The target is a thioredoxin-like fold domain-containing protein from Bacillota.

Target sequence: MTELLYFRLNNCPYCRQAEKYLEELTEENPGYKSISIRYIDEDRQTELANSFDYWYVPCFFLRDKKLHEGAASKRDIKAVLDAADREISKTTAPSAR

Starting antibody Fv, each chain numbered sequentially: VH: EVQLVESGGGLVQPGRSLRLSCTASGFLDDRFVMSWVRQAPGKGLEWVAEILRKYERGHTEYAESVKGRFTISRDDSKSIVYLQMNSLRTEDTALYYCTRSLRPGYDDDYIDDDDRDVWGKGTTVTVSS VL: DIQMTQSPSSVSASVGDRVTITCRASQSITNVLNWYQQKPGKAPKLLIYAASNLLSGVPSRFSGSGSGTDFTLTISSLQPEDFASYFCQQLYRFPRTFGGGTKVEME

A model of the two together, with the target as the first chain:
Amino acid sequence: MTELLYFRLNNCPYCRQAEKYLEELTEENPGYKSISIRYIDEDRQTELANSFDYWYVPCFFLRDKKLHEGAASKRDIKAVLDAADREISKTTAPSAR
Amino acid sequence: EVQLVESGGGLVQPGRSLRLSCTASGFLDDRFVMSWVRQAPGKGLEWVAEILRKYERGHTEYAESVKGRFTISRDDSKSIVYLQMNSLRTEDTALYYCTRSLRPGYDDDYIDDDDRDVWGKGTTVTVSS
Amino acid sequence: DIQMTQSPSSVSASVGDRVTITCRASQSITNVLNWYQQKPGKAPKLLIYAASNLLSGVPSRFSGSGSGTDFTLTISSLQPEDFASYFCQQLYRFPRTFGGGTKVEME
């Protein structure tokens, strides 16, 4: 199952901002709820976080592809969700039906 | 209380090289971004370069005006940051500040606000024929 | 590059005056903006981060506001120690662009 990886810090105001946008966007388009998001706390899962090539939070990956790094606008978060939705659709739901 | 001391400035001719050093009196680690910011005489501030470490890896960024000519590096075991400046131009003439800041988005309740953003007194680079 | 347009470039004011300094970004930077104070012959000092967060030890007469492209630093009642230059800096994207500065000087 393909999941969106979200690297964050607990006391990060930019991460709280991104999480607010995730909530808003999901309310506006409930289709985003089908995206599996794995929250990875950099301070708690340090070894896992250090294995990924990023430097600033919030940071989003789909598999090994970085979708966004650093402070994020609502538009940035929407682009992350749209990219994840496209990739999940490719792997789980054949479009020719 | 962390202090940053820059050194290595001086008068050099265009086309020559110079290496600036920044010595921190305190510990450097992965929570901190080290940067160089310059100020030409009577002018405003210009961000030049920054370096962040995460584990054993470093990430660097440069202003376009210095990219390819300047190299930032750091040695956390010695608490030193360097700026190697090659192919110097007259427009590189400035007071060069070393800075230490918390990594963007990091907010540690145990860090004193006075330590969140620290600047040295600067070292002067003059590039003149 | 994100351009930061700071205004005014200078202001003459008296102790007790309300002083307002603005920065405008050429594109949205959300709230990722710092304000600095620089006194003559000294390094800049951070006053405000993330547009509105005052560092402890910074007097409450300083305040920051704004999000997106328009940002304001306000000094509600100017004190003698507030005569200085002020700079904004965006940290949303590289390069970490500064505004041109505002010199606050005694009338």

All structures and outcomes described here are computational predictions, untested by experiment.

## Variant 1

Heavy-chain p.Lys54His + p.Arg57Leu replaces two basic CDR-H2 residues in the starting design, the initial reference, which has no reliable placement on the target. The variant ranks worse. It also lacks a dependable pose, so contacts cannot explain why.

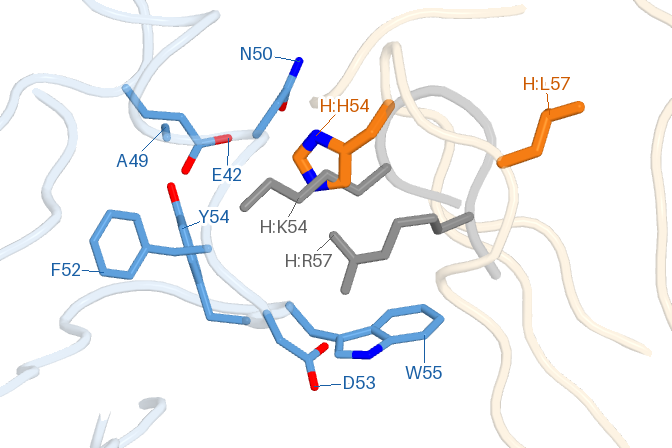
Heavy-chain p.Lys54His + p.Arg57Leu (old side chains gray, new orange), with target residues including Asn50, Asp53 and Trp55 in blue. Throughout, dashed lines are the polar contacts of just the one model drawn; a bond that most other predictions lack is treated as absent in the text.

## Variant 2

Light-chain p.Val32Tyr enlarges a CDR-L1 residue whose contacts are undefined. Predicted binding is weaker, and the pose remains too uncertain to interpret.

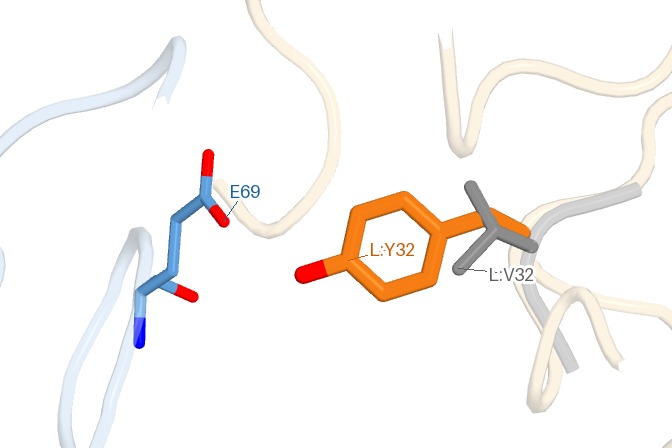
Light-chain p.Val32Tyr with target Glu69, the old binder superposed on the new pose.

## Variant 3

Heavy-chain p.Lys54Leu + light-chain p.Arg93Tyr removes positive charges from CDR-H2 and CDR-L3, neither with established partners. The pair ranks lower, again without a trustworthy pose to suggest a cause.

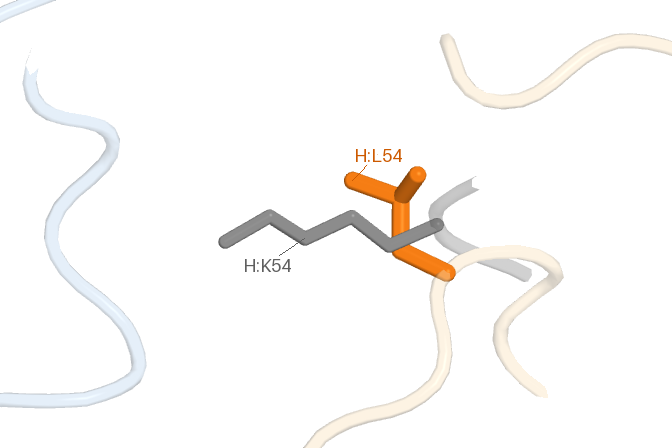
Heavy-chain p.Lys54Leu, the old binder superposed on the new pose.

## Variant 4

Heavy-chain p.Gly58Asp adds an acidic side chain at a CDR-H2 position with no assignable contacts. The edit is predicted to be advantageous, and this variant becomes the reference. A defined pose emerges, although the aspartate only grazes target Trp55. Replacing the flexible glycine may help by restricting the loop's shape.

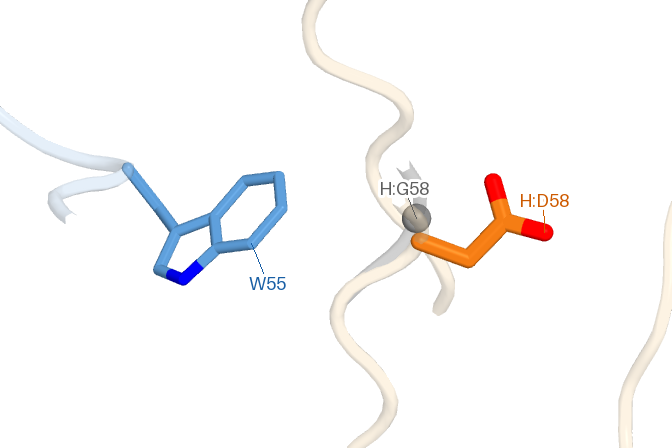
Heavy-chain p.Gly58Asp beside target Trp55.

## Variant 5

Heavy-chain p.Leu52Phe + light-chain p.Val32Tyr enlarges a CDR-H2 leucine resting on target Trp55 and Tyr56 and a valine resting on target Tyr14. The combination is predicted to destabilize the complex severely. No reliable pose survives, perhaps because one or both rings overfill their sites.

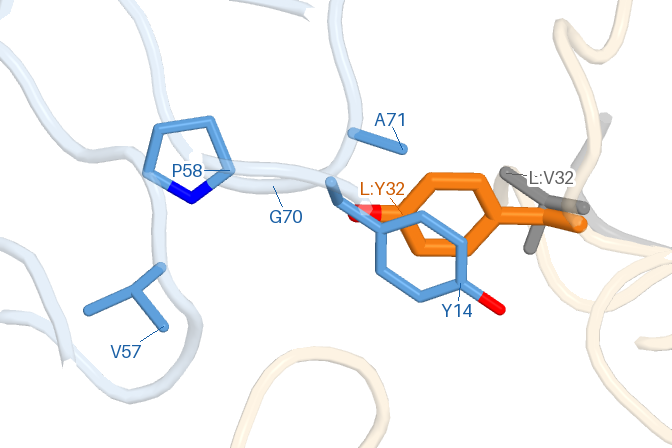
Light-chain p.Val32Tyr superposed on the earlier pose, near target Tyr14, Val57 and Ala71.

## Variant 6

In heavy-chain p.Asp58Tyr + p.Tyr106Trp, larger aromatics replace the aspartate near target Trp55 and a CDR-H3 tyrosine lying against target Leu9. The variant ranks far worse and cannot be placed with confidence. Excess bulk at either position is a plausible cause.

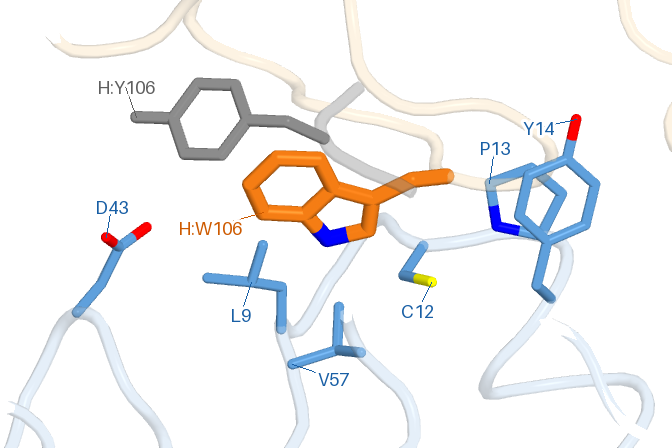
Heavy-chain p.Tyr106Trp superposed on the earlier pose, near target Leu9, Cys12 and Asp43.

## Variant 7

Heavy-chain p.Tyr55Lys + light-chain p.Asn53Asp changes a CDR-H2 tyrosine packed against target Asn50 and a CDR-L2 asparagine without a stable partner. Predicted binding is stronger, and both edits are carried forward.

The lysine only brushes target Asn50, whereas the aspartate forms a salt bridge with target Arg16. Elsewhere, heavy-chain Tyr106 gains a hydrogen bond to target Glu42, and light-chain Tyr92 loses one to target Asp76. The new charge pair may contribute, but neither edit is tested alone.

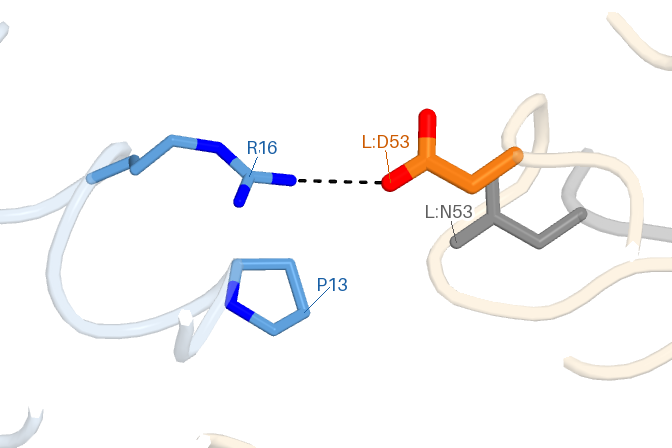
Light-chain p.Asn53Asp with target Pro13 and Arg16.

## Variant 8

Light-chain p.Thr30Ser removes a methyl group from a CDR-L1 residue that hydrogen-bonds to target Gln17 and lies against target Ser73. The variant ranks lower. Serine makes only glancing contacts, suggesting that the methyl supplies packing and orients the hydroxyl.

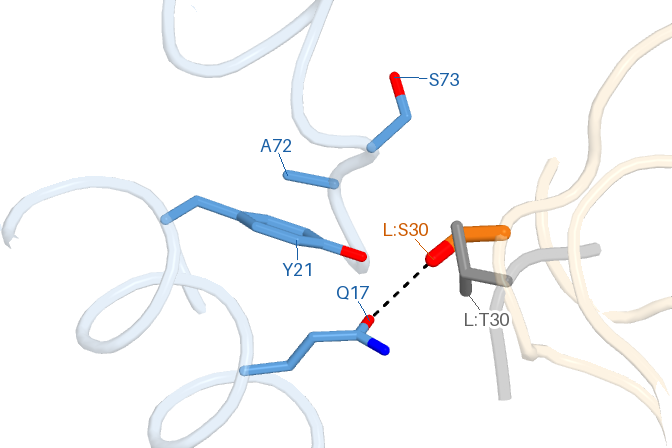
Light-chain p.Thr30Ser among target Gln17, Tyr21, Ala72 and Ser73.

## Variant 9

Heavy-chain p.Asp58Thr + p.Gly105Ala alters the aspartate bordering target Trp55 and a CDR-H3 glycine skimming target Leu9, Asn11 and Cys12. Predicted binding is far weaker. The threonine stays peripheral, while the alanine presses against target Leu9 and Cys12. Added contact need not help: the loop may require glycine's small size or backbone freedom, although the threonine could also be responsible.

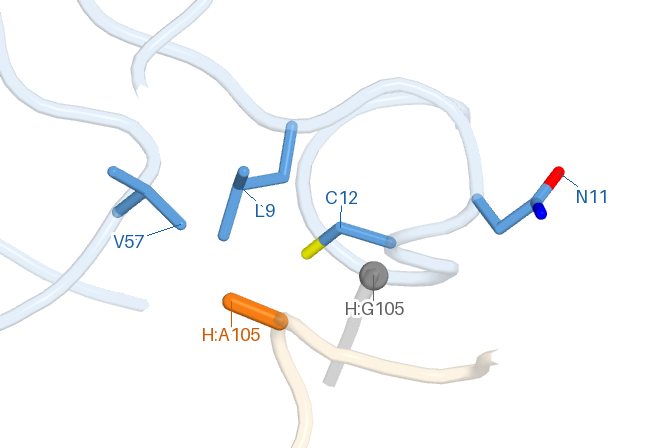
Heavy-chain p.Gly105Ala with target Leu9, Asn11, Cys12 and Val57.

## Variant 10

Heavy-chain p.Leu52Ile + p.Ile111Glu reshapes the leucine on target Trp55 and Tyr56 and charges a CDR-H3 position without lasting target contact. The pair is predicted to stabilize the complex and enters the reference.

The new isoleucine retains both aromatic partners, the glutamate finds no steady partner, and light-chain Tyr92 regains its bond to target Asp76. Either a better fit of the β-branched side chain or an indirect effect on CDR-H3 could account for the gain.

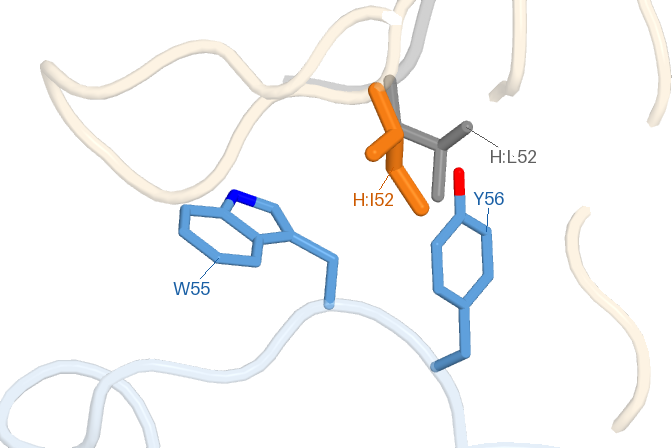
Heavy-chain p.Leu52Ile beside target Trp55 and Tyr56.

## Variant 11

Light-chain p.Thr30Ser recurs in the updated reference, where the threonine hydrogen-bonds to target Gln17 and packs against both it and Ser73. The edit is again predicted to be damaging. Those contacts fade, and light-chain Arg93 loses its bond to the backbone of target Ala71, supporting a positioning role for the methyl.

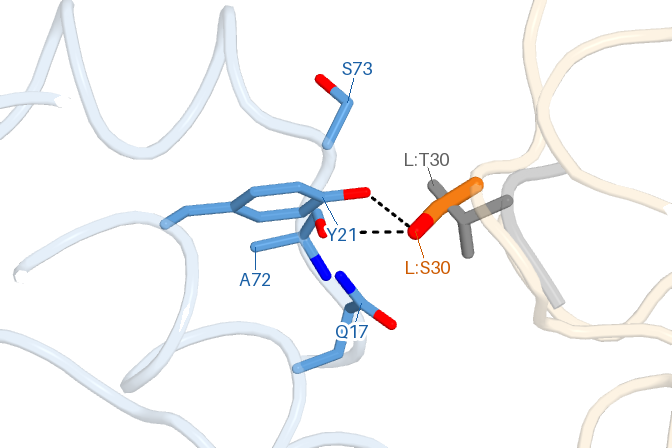
Light-chain p.Thr30Ser with target Gln17, Tyr21, Ala72 and Ser73.

## Variant 12

Heavy-chain p.Lys54Ala + p.Pro104Tyr removes a lysine that bonds to the target backbone at Ala49, Phe52 and Tyr54 and lies along target Asn50 and Trp55, together with a CDR-H3 proline on target Tyr14. The variant ranks far lower.

Alanine keeps only target Trp55, while tyrosine meets target Leu9, Cys12 and Val57. Heavy-chain Lys55 takes over some backbone bonds, but heavy-chain Arg57 loses its salt bridge to target Asp53. Losing the lysine's anchoring, the proline's rigidity or both probably outweighs the new contacts.

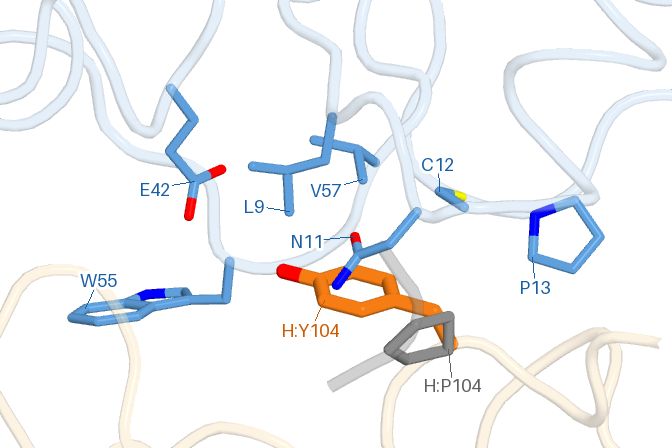
Heavy-chain p.Pro104Tyr amid target residues including Leu9, Cys12 and Val57.

## Variant 13

Heavy-chain p.Ile52Val + light-chain p.Phe94Leu shrinks two residues that meet target Tyr56, the isoleucine also touching target Trp55. The pair is predicted to be strongly damaging. Valine preserves both contacts, but the CDR-L3 leucine disengages, and light-chain Thr30 loses its bond to target Gln17. Thinner hydrophobic cover around target Tyr56 is a likely explanation.

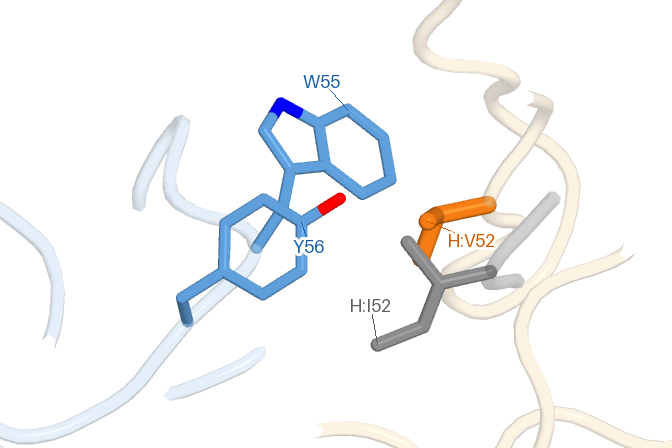
Heavy-chain p.Ile52Val beside target Trp55 and Tyr56.

## Variant 14

Heavy-chain p.Tyr106Met + light-chain p.Asn31Leu replaces a tyrosine that contacts target Leu9 and Asp43 and hydrogen-bonds to Glu42, and a CDR-L1 asparagine bonded to target Gln17. The edits are predicted to be tolerated, and the reference stands. Methionine retains target Leu9, and leucine settles against target Tyr14 and Gln17, so nonpolar packing may offset the lost hydrogen bonds.

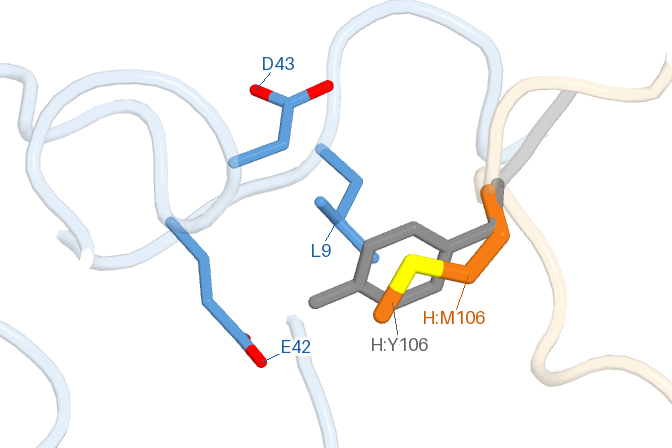
Heavy-chain p.Tyr106Met with target Leu9, Glu42 and Asp43.

## Variant 15

Heavy-chain p.Val33Ile extends a CDR-H1 residue that has no persistent target contact. The variant ranks higher and becomes the reference. Isoleucine just reaches target Tyr56 and may fill a small gap, though so light a contact offers only a tentative explanation.

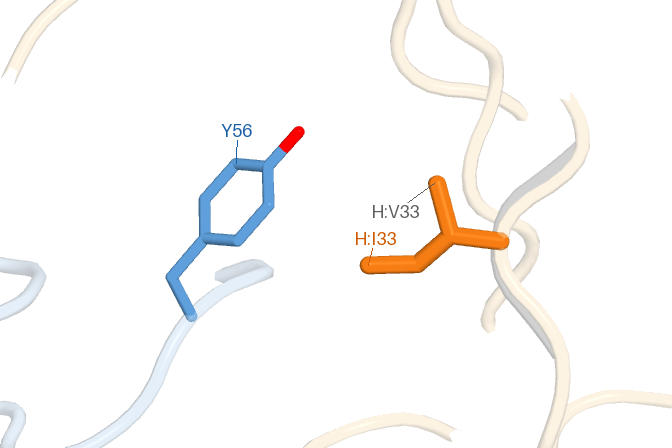
Heavy-chain p.Val33Ile near target Tyr56.

## Variant 16

Heavy-chain p.Asp108Val + light-chain p.Arg96Leu replaces a CDR-H3 aspartate lying on target Asn11, near the like-charged target Asp43, and a CDR-L3 arginine grazing target Tyr56. Predicted binding is essentially unchanged, and neither edit is kept. Neither new residue engages the target steadily, so relief of repulsion may balance lost packing.

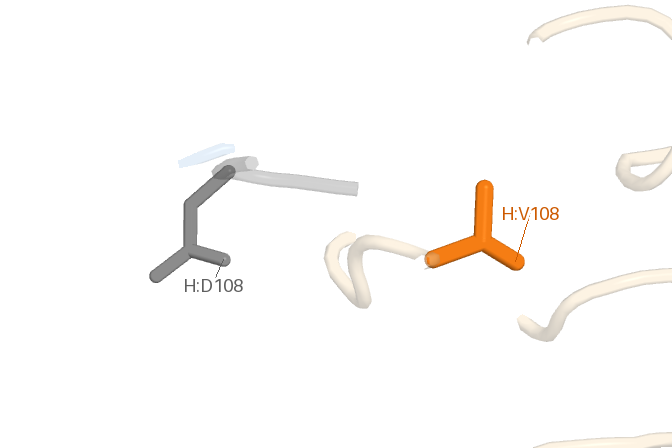
Heavy-chain p.Asp108Val, the old binder superposed on the new pose.

## Variant 17

Heavy-chain p.Asp58Ala + p.Asp109Gly removes one carboxylate bordering target Trp55 and another, in CDR-H3, without a regular partner. The variant ranks about level with the reference, which is retained. Alanine still brushes target Trp55, and glycine remains unengaged. The earlier benefit at heavy-chain position 58 therefore seems not to require a negative charge.

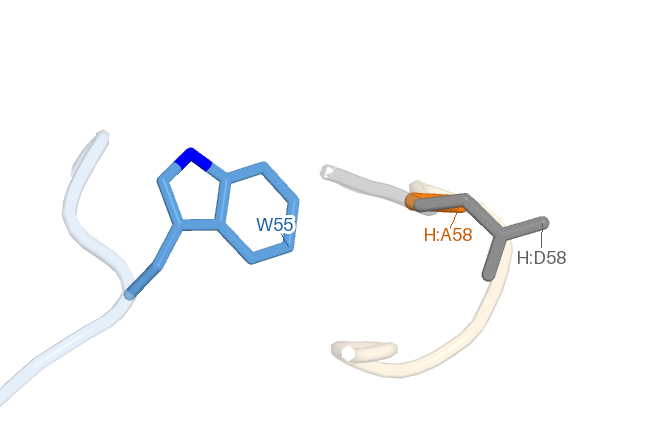
Heavy-chain p.Asp58Ala beside target Trp55.

## Variant 18

Heavy-chain p.Arg57Asn shortens an arginine that bonds to the target backbone at Asn50 and Phe52, pairs with target Asp53 and rests on target Trp55. The edit is predicted to be tolerated but is not adopted. Only the packing against target Trp55 remains. The polar contacts may contribute little once the cost of desolvating and ordering arginine is paid.

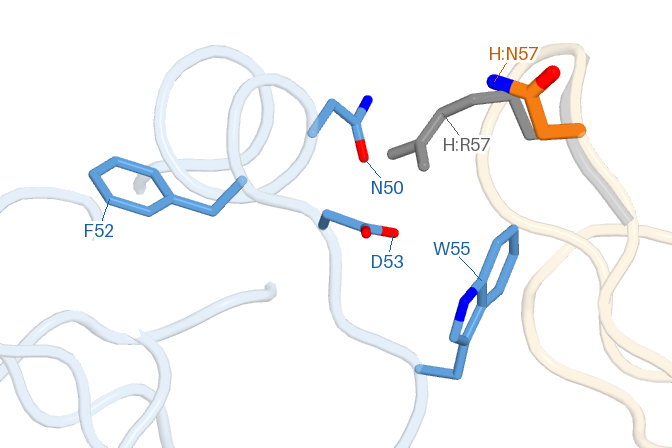
Heavy-chain p.Arg57Asn with target Asn50, Phe52, Asp53 and Trp55.

## What the predictions favor

Variant 15 is the best design overall, ranking far higher than the start, with a moderately confident predicted interface. It carries heavy-chain p.Val33Ile + p.Leu52Ile + p.Tyr55Lys + p.Gly58Asp + p.Ile111Glu and light-chain p.Asn53Asp.

Final sequence: VH: EVQLVESGGGLVQPGRSLRLSCTASGFLDDRFIMSWVRQAPGKGLEWVAEIIRKKERDHTEYAESVKGRFTISRDDSKSIVYLQMNSLRTEDTALYYCTRSLRPGYDDDYEDDDDRDVWGKGTTVTVSS VL: DIQMTQSPSSVSASVGDRVTITCRASQSITNVLNWYQQKPGKAPKLLIYAASDLLSGVPSRFSGSGSGTDFTLTISSLQPEDFASYFCQQLYRFPRTFGGGTKVEME

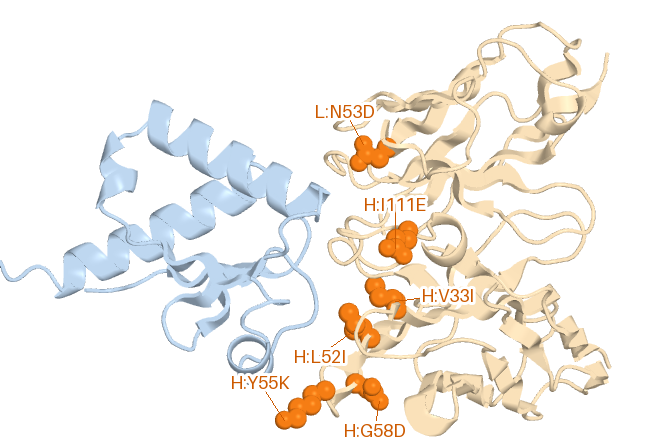
The final complex, with the target pale blue, the binder pale orange and side chains differing from the start as orange spheres.

The predictions favor close hydrophobic packing around target Trp55 and Tyr56, supplied by heavy-chain Ile52 and His59 and light-chain Phe94, with heavy-chain Ile33 at the margin. Polar anchoring comes from heavy-chain Lys54, a long hydrogen-bond donor to the target backbone, and from heavy-chain Arg103 and light-chain Arg93, which pair with target Glu42 and Asp76, respectively. Beside target Gln17, light-chain position 30 prefers threonine to serine. Heavy-chain position 58 appears to suit a small residue other than glycine. Light-chain Asp53 is favored only as part of a pair, and its salt bridge is not among the final contacts.

Heavy-chain positions 57, 108 and 109 appear permissive, and 106 accepts methionine. On the less certain evidence of paired edits, the predictions disfavor replacing heavy-chain Lys54, trimming the hydrophobic side chains around target Tyr56, and adding bulk at heavy-chain positions 52 and 104–106 or at light-chain Val32, which faces target Tyr14.